Client: The target is the phosphohistidine phosphatase SixA from unclassified Candidatus Omnitrophota. What chemical problem does the site pose?

Consultant: It mixes arginines and histidines with acidic residues, prolines and a leucine, largely on loops. A binder must cover nonpolar surface while compensating charged groups for the water they lose. All structures and binding changes here are computed, not measured.

Client: The target sequence is: MKLYLMRHGDAVGPHEDPDRSLSAQGKLDVGKIAQFLKRARVQASEIFHSDKKRAKETAILVKSLINLPAKLTQRDCLGPDDPIDMIFNELTDRQEDLLIVGHLPFLPRLISKLVVGEEDKHVISLGTGTVVAMYRDASRHWQIVWVVSPELA

The starting nanobody is: QVQLVESGGGLVQAGGSLRLSCAASRRIFIIYYMAWFRQAPGKEREFVAKINWAEDDATYGDSVKGRFTISRDKGKNTVYLQMDSLKPEDTAVYYCAAATSYSPSTEESAYAYWGQGTQVTVSS

Predicted structure:
């Protein structure tokens, strides 16, 4: 099973927009990453995103720019500070490939749990717009396949 | 080693405003949360506000919600506390704190680094 974890694009500050929409730079970065995902032929049956506007806008842009026929699903359990347990347990037996658009520190906590078995290991650094590709093998071991930031795309 | 330096405290009349600043001396560490706590005379230290440094998301204690605003400036390694509609009950020493773990907490035990504090006095 293939899992793609993406941190949302750069967002404007809450004083500029209380809803924290994507910045102009955030949209450009998501565009760069979408071009990479298209070249890499990334596929997923579903895109989860948090209820935060910056995550929703990122998910919509990625789906549109790579013509991904994935269903967009908002999840209430993907906030920056939310427990990872619901998603971690769901991923244990999920068969369909998935893209998740989320936040810090949620995504690094999830990655640490999947790879090392503990949430608190600082194993990865994620800038905005960065995508982590992961694979669950037949033995249910999770591996990181690649990490690509917008500036590398 | 991270050092936190608060400034902006003082004496203000009830209904007034103050802005506190807390500068971090070094940013080569990953700081996940910065927070403000306060301690009134004869009372335990109380959570005021925290900010998720990377996400710019704020959480507030119930007694200050709607009156206080936490913000940050990444370029200056600084967190701010804008305090509006001040009350005599807000009189306290205000402390800046930093957490370098993933744990999102309002408990003071979650914070490894502390400033020396700045006095805020609200007169009636």
């Amino acid at each position: 099973m293939k899992l793609y974890l993406m941190r949302h694009g750069d967002a404007v500050g809450p004083h500029e927009d209380p809803d924290r929409s994507l910045s102009a730079q955030g949209k450009l970065d998501v565009g760069k990453i979408a071009q990479f995902l298209k070249r890499a032929r990334v596929q997923a049956s579903e895109i989860f995103h948090s209820d935060k506007k910056r995550a929703k806008e990122t998910a919509i842009l990625v789906k549109s720019l790579i013509n991904l026929p994935a269903k967009l699903t908002q999840r209430d359990c993907l906030g920056p500070d939310d427990p990872i347990d619901m998603i971690f347990n769901e991923l244990t037996d999920r068969q369909e490939d998935l893209l998740i658009v989320g936040h810090l520190p949620f995504l690094p906590r999830l990655i640490s749990k999947l790879v090392v078995g503990e949430e608190d290991k600082h194993v990865i650094s994620l800038g905005t717009g960065t995508v982590v590709a992961m694979y669950r093998d037949a033995s249910r071991h999770w591996q990181i396949v690649w990490v690509v930031s917008p500036e590398l795309a | 080693q991270v050092q936190l330096v608060e400034s902006g405290g003082g004496l203000v009349q009830a209904g007034g405003s103050l802005r506190l600043s807390c500068a971090a001396s070094r940013r080569i560490f990953i700081i996940y949360y910065m927070a403000w706590f306060r301690q009134a005379p004869g009372k335990e230290r109380e959570f005021v506000a925290k900010i998720n440094w990377a996400e710019d998301d704020a959480t507030y204690g119930d007694s200050v919600k709607g009156r206080f605003t936490i913000s940050r400036d990444k370029g200056k390694n600084t967190v701010y506390l804008q305090m509006d509609s001040l009350k005599p009950e807000d009189t306290a020493v205000y402390y800046c704190a930093a957490a370098t773990s993933y744990s999102p907490s309002t408990e003071e035990s979650a914070y490894a680094y502390w400033g020396q504090g700045t006095q805020v006095t609200v007169s009636s």

Numbering runs sequentially along each chain. Round one changes binder tyrosine 33 to phenylalanine in CDR1. The tyrosine touches and hydrogen-bonds to target Asp81. What happens?

Consultant: Predicted binding is about level, so the starting design remains the incumbent, our best so far. Phe33 rests against target Asp81 and Pro105, and binder Ser101 gains a hydrogen bond to target Asp120. The hydroxyl seems dispensable.

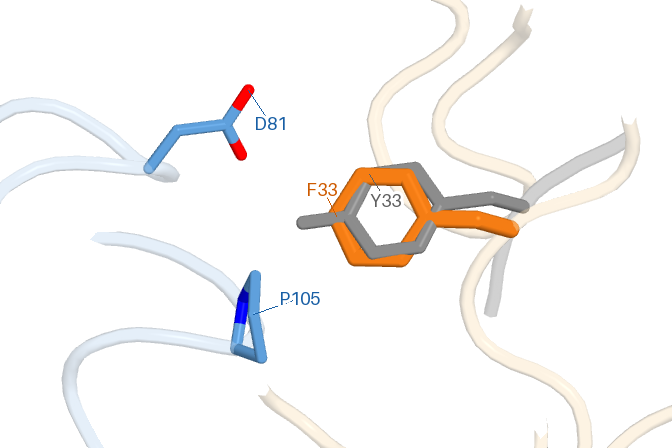
Tyrosine 33 to phenylalanine, with the old side chain gray, the new one orange, and target Asp81 and Pro105 blue. Dashes in these pictures mark polar contacts in a single prediction; only those that persist from model to model count as bonds in the text.

Client: What about tyrosine 102 to phenylalanine in CDR3? The tyrosine lies against target Pro105, Pro108, Arg109, Asp120 and His122.

Consultant: Predicted binding hardly moves, and the incumbent stays. Phenylalanine keeps those contacts and adds target Glu119, suggesting that the ring does the packing.

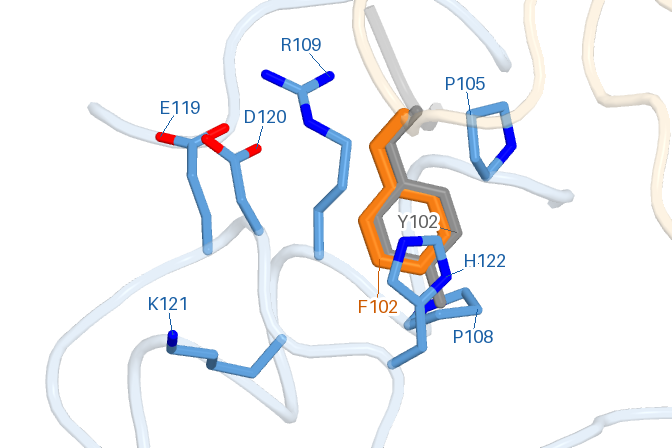
Tyrosine 102 to phenylalanine, with target Pro105, Pro108, Arg109 and Glu119 through His122.

Client: And asparagine 52 to leucine in CDR2? The asparagine hydrogen-bonds to the backbone of target Leu104.

Consultant: That is predicted to diminish binding and is dropped. Leucine meets target Pro80 and Pro105, but nonpolar contact apparently cannot repay the lost hydrogen bond.

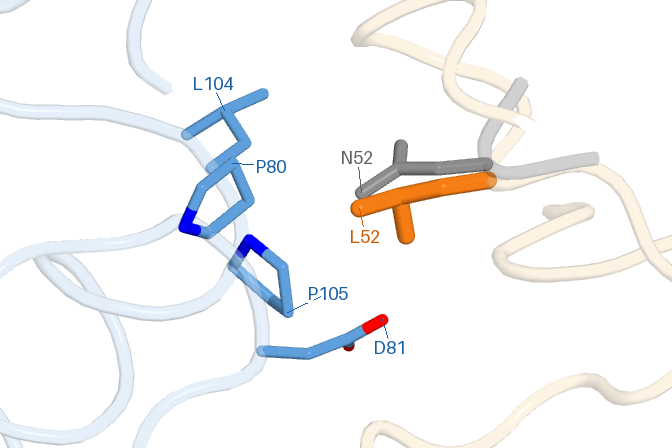
Asparagine 52 to leucine, with target Pro80, Asp81, Leu104 and Pro105.

Client: Round four changes tyrosine 33 to alanine, at the contact with target Asp81. How does it fare?

Consultant: It is predicted to diminish binding sharply and is discarded. No reliable bound arrangement emerges. Since phenylalanine is tolerated, the ring's bulk probably matters.

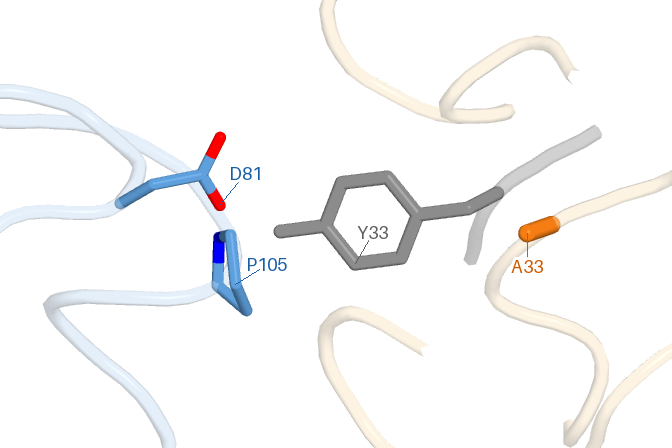
Tyrosine 33 to alanine, with target Asp81 and Pro105.

Client: Round five combines tyrosine 33 to phenylalanine, glutamate 55 to aspartate and tyrosine 102 to phenylalanine. We know the tyrosines' contacts; what about the glutamate's?

Consultant: Glu55, in CDR2, forms salt bridges with target Arg7 and Arg54, hydrogen-bonds to His8, His103 and the Leu104 backbone, and touches Pro80. Its own backbone bonds to target Arg20. The trio is predicted to diminish binding greatly, leaves the placement uncertain and is dropped. Each phenylalanine is tolerated alone, so aspartate's shorter reach is the likely cause, though it is not isolated.

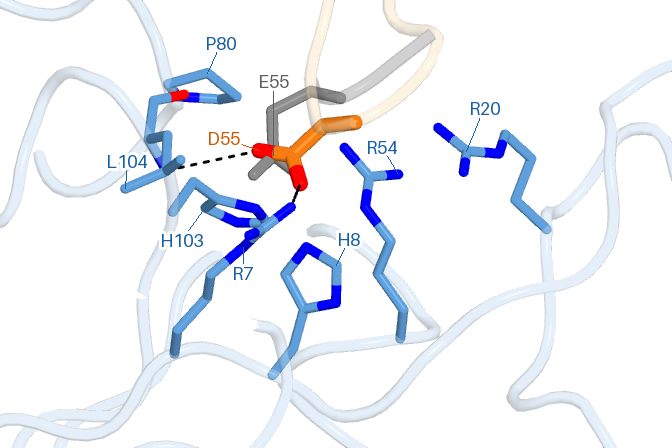
Glutamate 55 to aspartate, with target Arg7, His8, Arg20, Arg54 and His103.

Client: Next come tyrosine 32 to lysine in CDR1, with alanine 54 to serine and aspartate 56 to asparagine in CDR2. Tyr32 touches and hydrogen-bonds to target His122. Ala54 touches target Leu104 and bonds through its backbone to target Arg7, while Asp56 meets target Pro14.

Consultant: Together they are predicted to diminish binding, so none is kept. Lys32 finds no lasting partner, Ser54 only grazes target Arg7 and Leu104, and Asn56 brushes target Gly13, Pro14 and Arg20. Binder Glu55 gains packing against target Leu104, but the loosening elsewhere probably outweighs it.

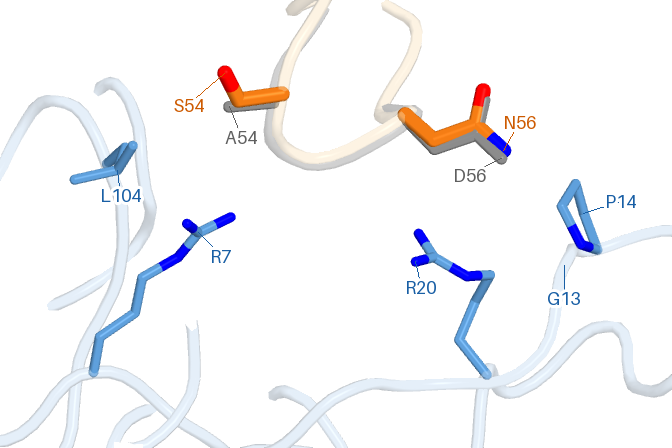
Alanine 54 to serine and aspartate 56 to asparagine, with target Arg7, Gly13, Pro14, Arg20 and Leu104.

Client: What of tyrosine 32 to aspartate, at the contact with target His122, alongside tyrosine 33 to phenylalanine and tyrosine 102 to phenylalanine?

Consultant: This set is predicted to diminish binding, and the incumbent stands. Both phenylalanines keep their packing, but Asp32 scarcely reaches target His122. That loss may be responsible, although the replacements could also interact.

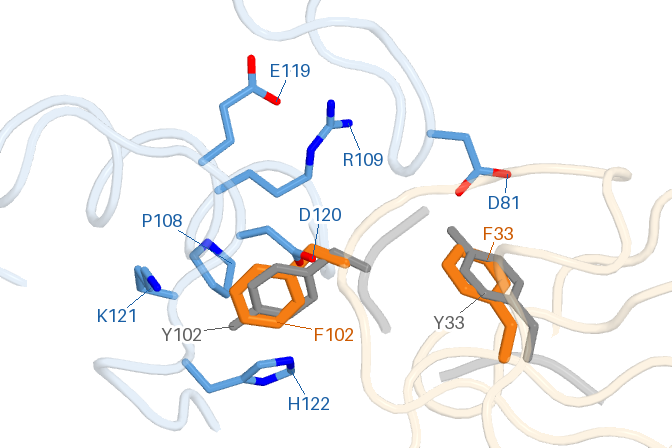
Tyrosine 102 to phenylalanine and tyrosine 33 to phenylalanine, with target Asp81, Pro108, Arg109 and Glu119 through His122.

Client: Round eight changes aspartate 56 to histidine, beside target Pro14.

Consultant: Predicted binding is essentially unchanged, so aspartate stays. Histidine touches target Pro14 and Arg20, while binder Ala54 loses its bond to target Arg7 and binder Asp57 its salt bridge to target Arg20. Gains and losses may cancel.

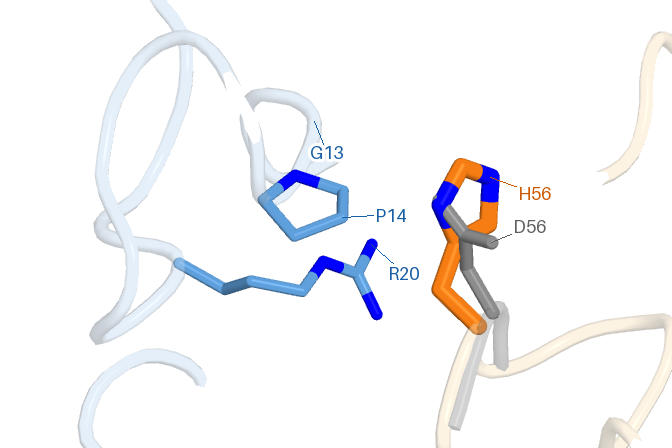
Aspartate 56 to histidine, with target Gly13, Pro14 and Arg20.

Client: And serine 101 to lysine in CDR3? The serine has no persistent contact with the target.

Consultant: This replacement is predicted to boost binding and gives a new incumbent. Lysine also lacks a steady partner, but binder Ile30 now touches target His122. Binder Tyr102 leaves target Pro105, Pro108 and His122 to lie against Asp81 and bond to its backbone. The benefit may be indirect, through this rearrangement.

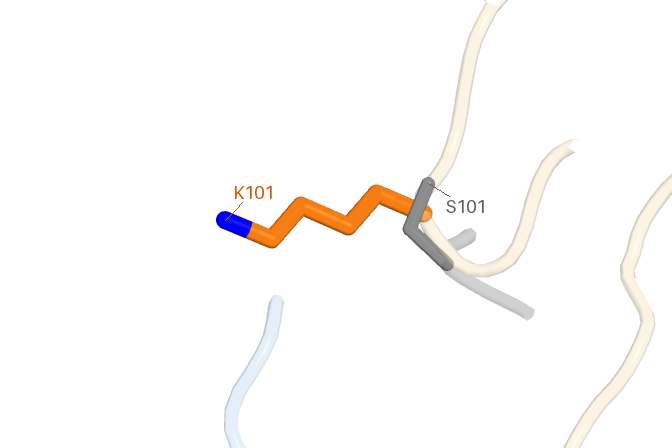
Serine 101 to lysine, with no target residue near enough to draw.

Client: Round ten combines asparagine 52 to methionine, glutamate 55 to isoleucine and tyrosine 102 to alanine. Asn52 now bonds to target Asp81 as well as Leu104, Glu55 sits among the target's arginines and histidines, and Tyr102 touches target Asp81 and Arg109.

Consultant: The combination is predicted to diminish binding severely and is discarded. No dependable complex emerges. Charge, hydrogen bonds and bulk vanish together, so no single replacement can be blamed.

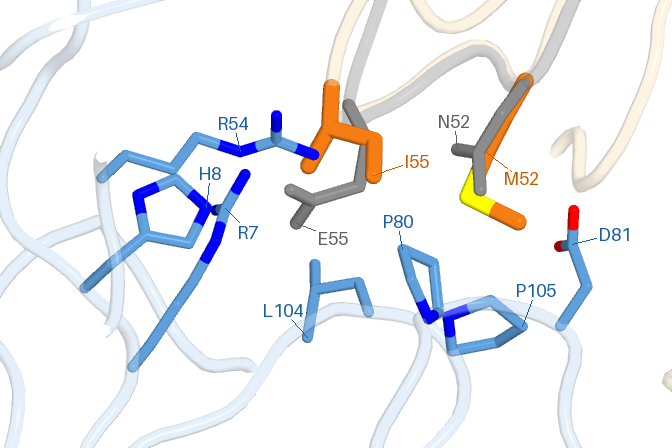
Glutamate 55 to isoleucine and asparagine 52 to methionine, laid onto the earlier design's pose, with target Arg7, His8, Arg54, Asp81 and Leu104.

Client: What does asparagine 52 to methionine do alone, at those bonds to target Asp81 and Leu104?

Consultant: Even alone, it is predicted to diminish binding greatly, so asparagine stays. Methionine contacts target Pro80, Asp81 and Pro105, and binder Lys50 gains a salt bridge to target Asp81. As with leucine, packing seems a poor substitute for the amide's hydrogen bonds.

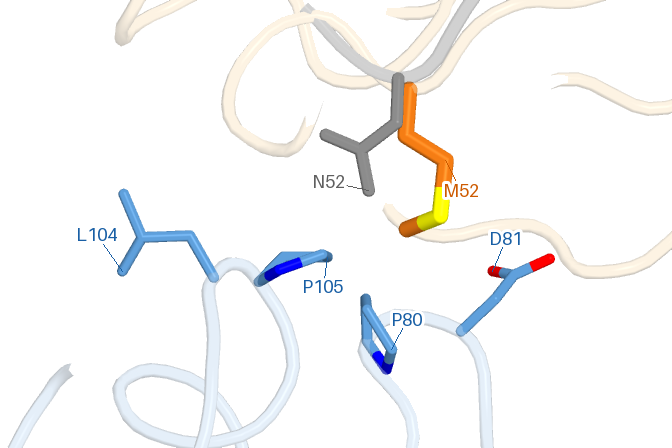
Asparagine 52 to methionine, with target Pro80, Asp81, Leu104 and Pro105.

Client: How about aspartate 57 to lysine in CDR2? The aspartate forms salt bridges with target Arg20 and Arg54.

Consultant: Reversing the charge is predicted to diminish binding steeply, and the incumbent holds. The binder cannot be placed reliably, plausibly because attraction to the arginines becomes repulsion.

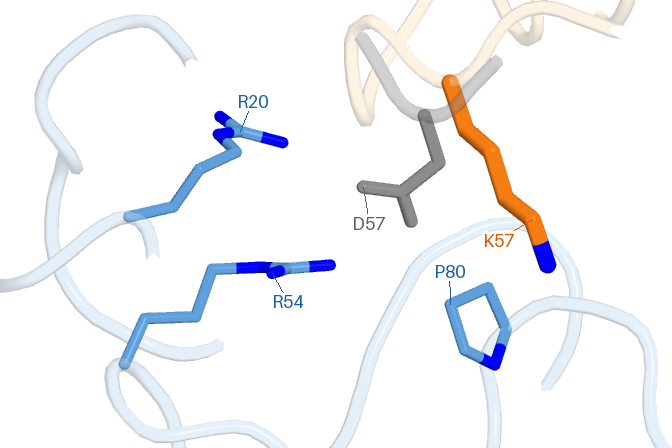
Aspartate 57 to lysine, with target Arg20, Arg54 and Pro80.

Client: Round thirteen changes isoleucine 30 to arginine in CDR1, where isoleucine touches target His122.

Consultant: Arginine is predicted to boost binding and joins Lys101 in the incumbent. It touches the same histidine, so the contacts do not explain the gain. Longer-range attraction to target Glu119 and Asp120 is one possibility.

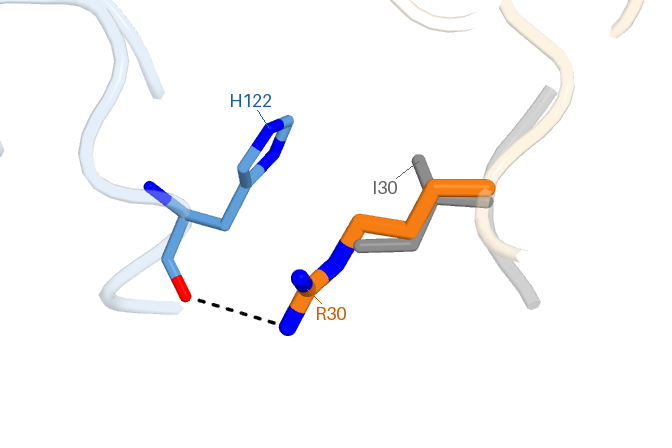
Isoleucine 30 to arginine, with target His122.

Client: And alanine 54 to proline? The alanine still touches target Leu104 and bonds through its backbone to target Arg7.

Consultant: It is predicted to diminish binding and is not adopted in this round. Proline keeps both contacts, which leaves the decline unexplained.

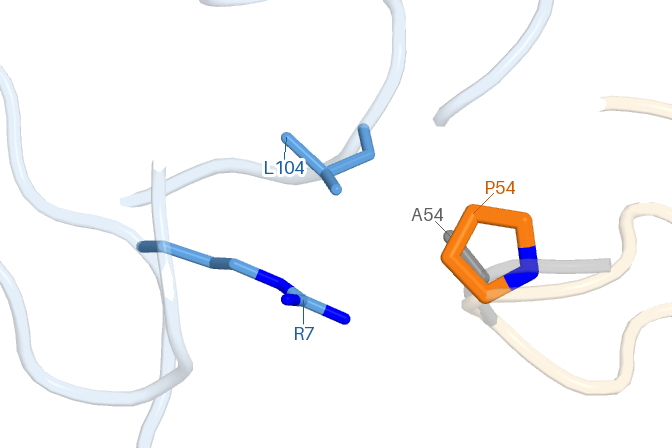
Alanine 54 to proline, with target Arg7 and Leu104.

Client: Round fifteen combines tyrosine 32 to valine, alanine 54 to proline and tyrosine 102 to methionine. Tyr32 touches target Pro105 and His122, bonding to the latter. Ala54 meets target Arg7 and Leu104, and Tyr102 meets target Asp81 and Arg109.

Consultant: Together they are predicted to boost binding, and all three enter the incumbent. Val32 touches only target Pro105, and Pro54 preserves alanine's contacts. Met102 lies across target Pro105, Pro108, Arg109, Asp120, Lys121 and His122, its backbone bonding to Asp120. Binder Tyr33, Lys101 and Pro104 gain contacts with target Pro105, Asp120 and Asp81, respectively. Flexible methionine may fit this surface well, but the credit belongs to the combination.

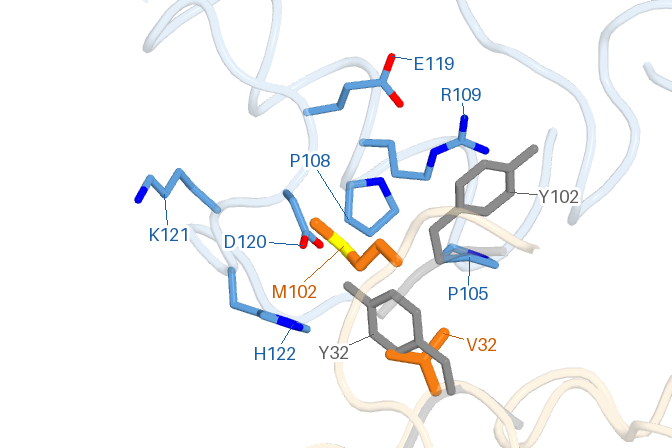
Tyrosine 102 to methionine and tyrosine 32 to valine, with target Pro105, Pro108, Arg109 and Glu119 through His122.

Client: Which design is best overall?

Consultant: This incumbent, whose Arg30, Val32, Pro54, Lys101 and Met102 together are predicted to boost binding greatly over the start. Its interface is confidently modelled, and its sequence is: QVQLVESGGGLVQAGGSLRLSCAASRRIFRIVYMAWFRQAPGKEREFVAKINWPEDDATYGDSVKGRFTISRDKGKNTVYLQMDSLKPEDTAVYYCAAATKMSPSTEESAYAYWGQGTQVTVSS

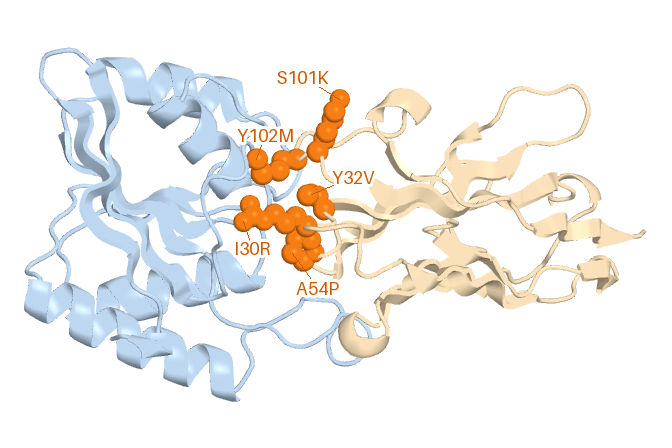
The final complex, with the target pale blue, the binder pale orange and side chains that differ from the start as orange spheres.

Client: What does this target want from a binder?

Consultant: The predictions favor a polar, acidic CDR2: Glu55 reaching target Arg7, Arg54, His8 and His103, Asp57 pairing with target Arg20 and Arg54, and Asn52 bonding to target Asp81 and the Leu104 backbone. They also favor an aromatic ring at binder position 33, and positive side chains at 30 and 101, near target His122 and Asp120. Binder position 102 suits a large side chain that packs broadly, with methionine favored alongside Val32 and Pro54.

On the binder, they disfavor leucine or methionine at 52, alanine at 33, lysine at 57 and proline at 54 on its own. Shortening or neutralizing Glu55 and placing a charge at 32 also look unfavorable, though that evidence comes only from combined replacements.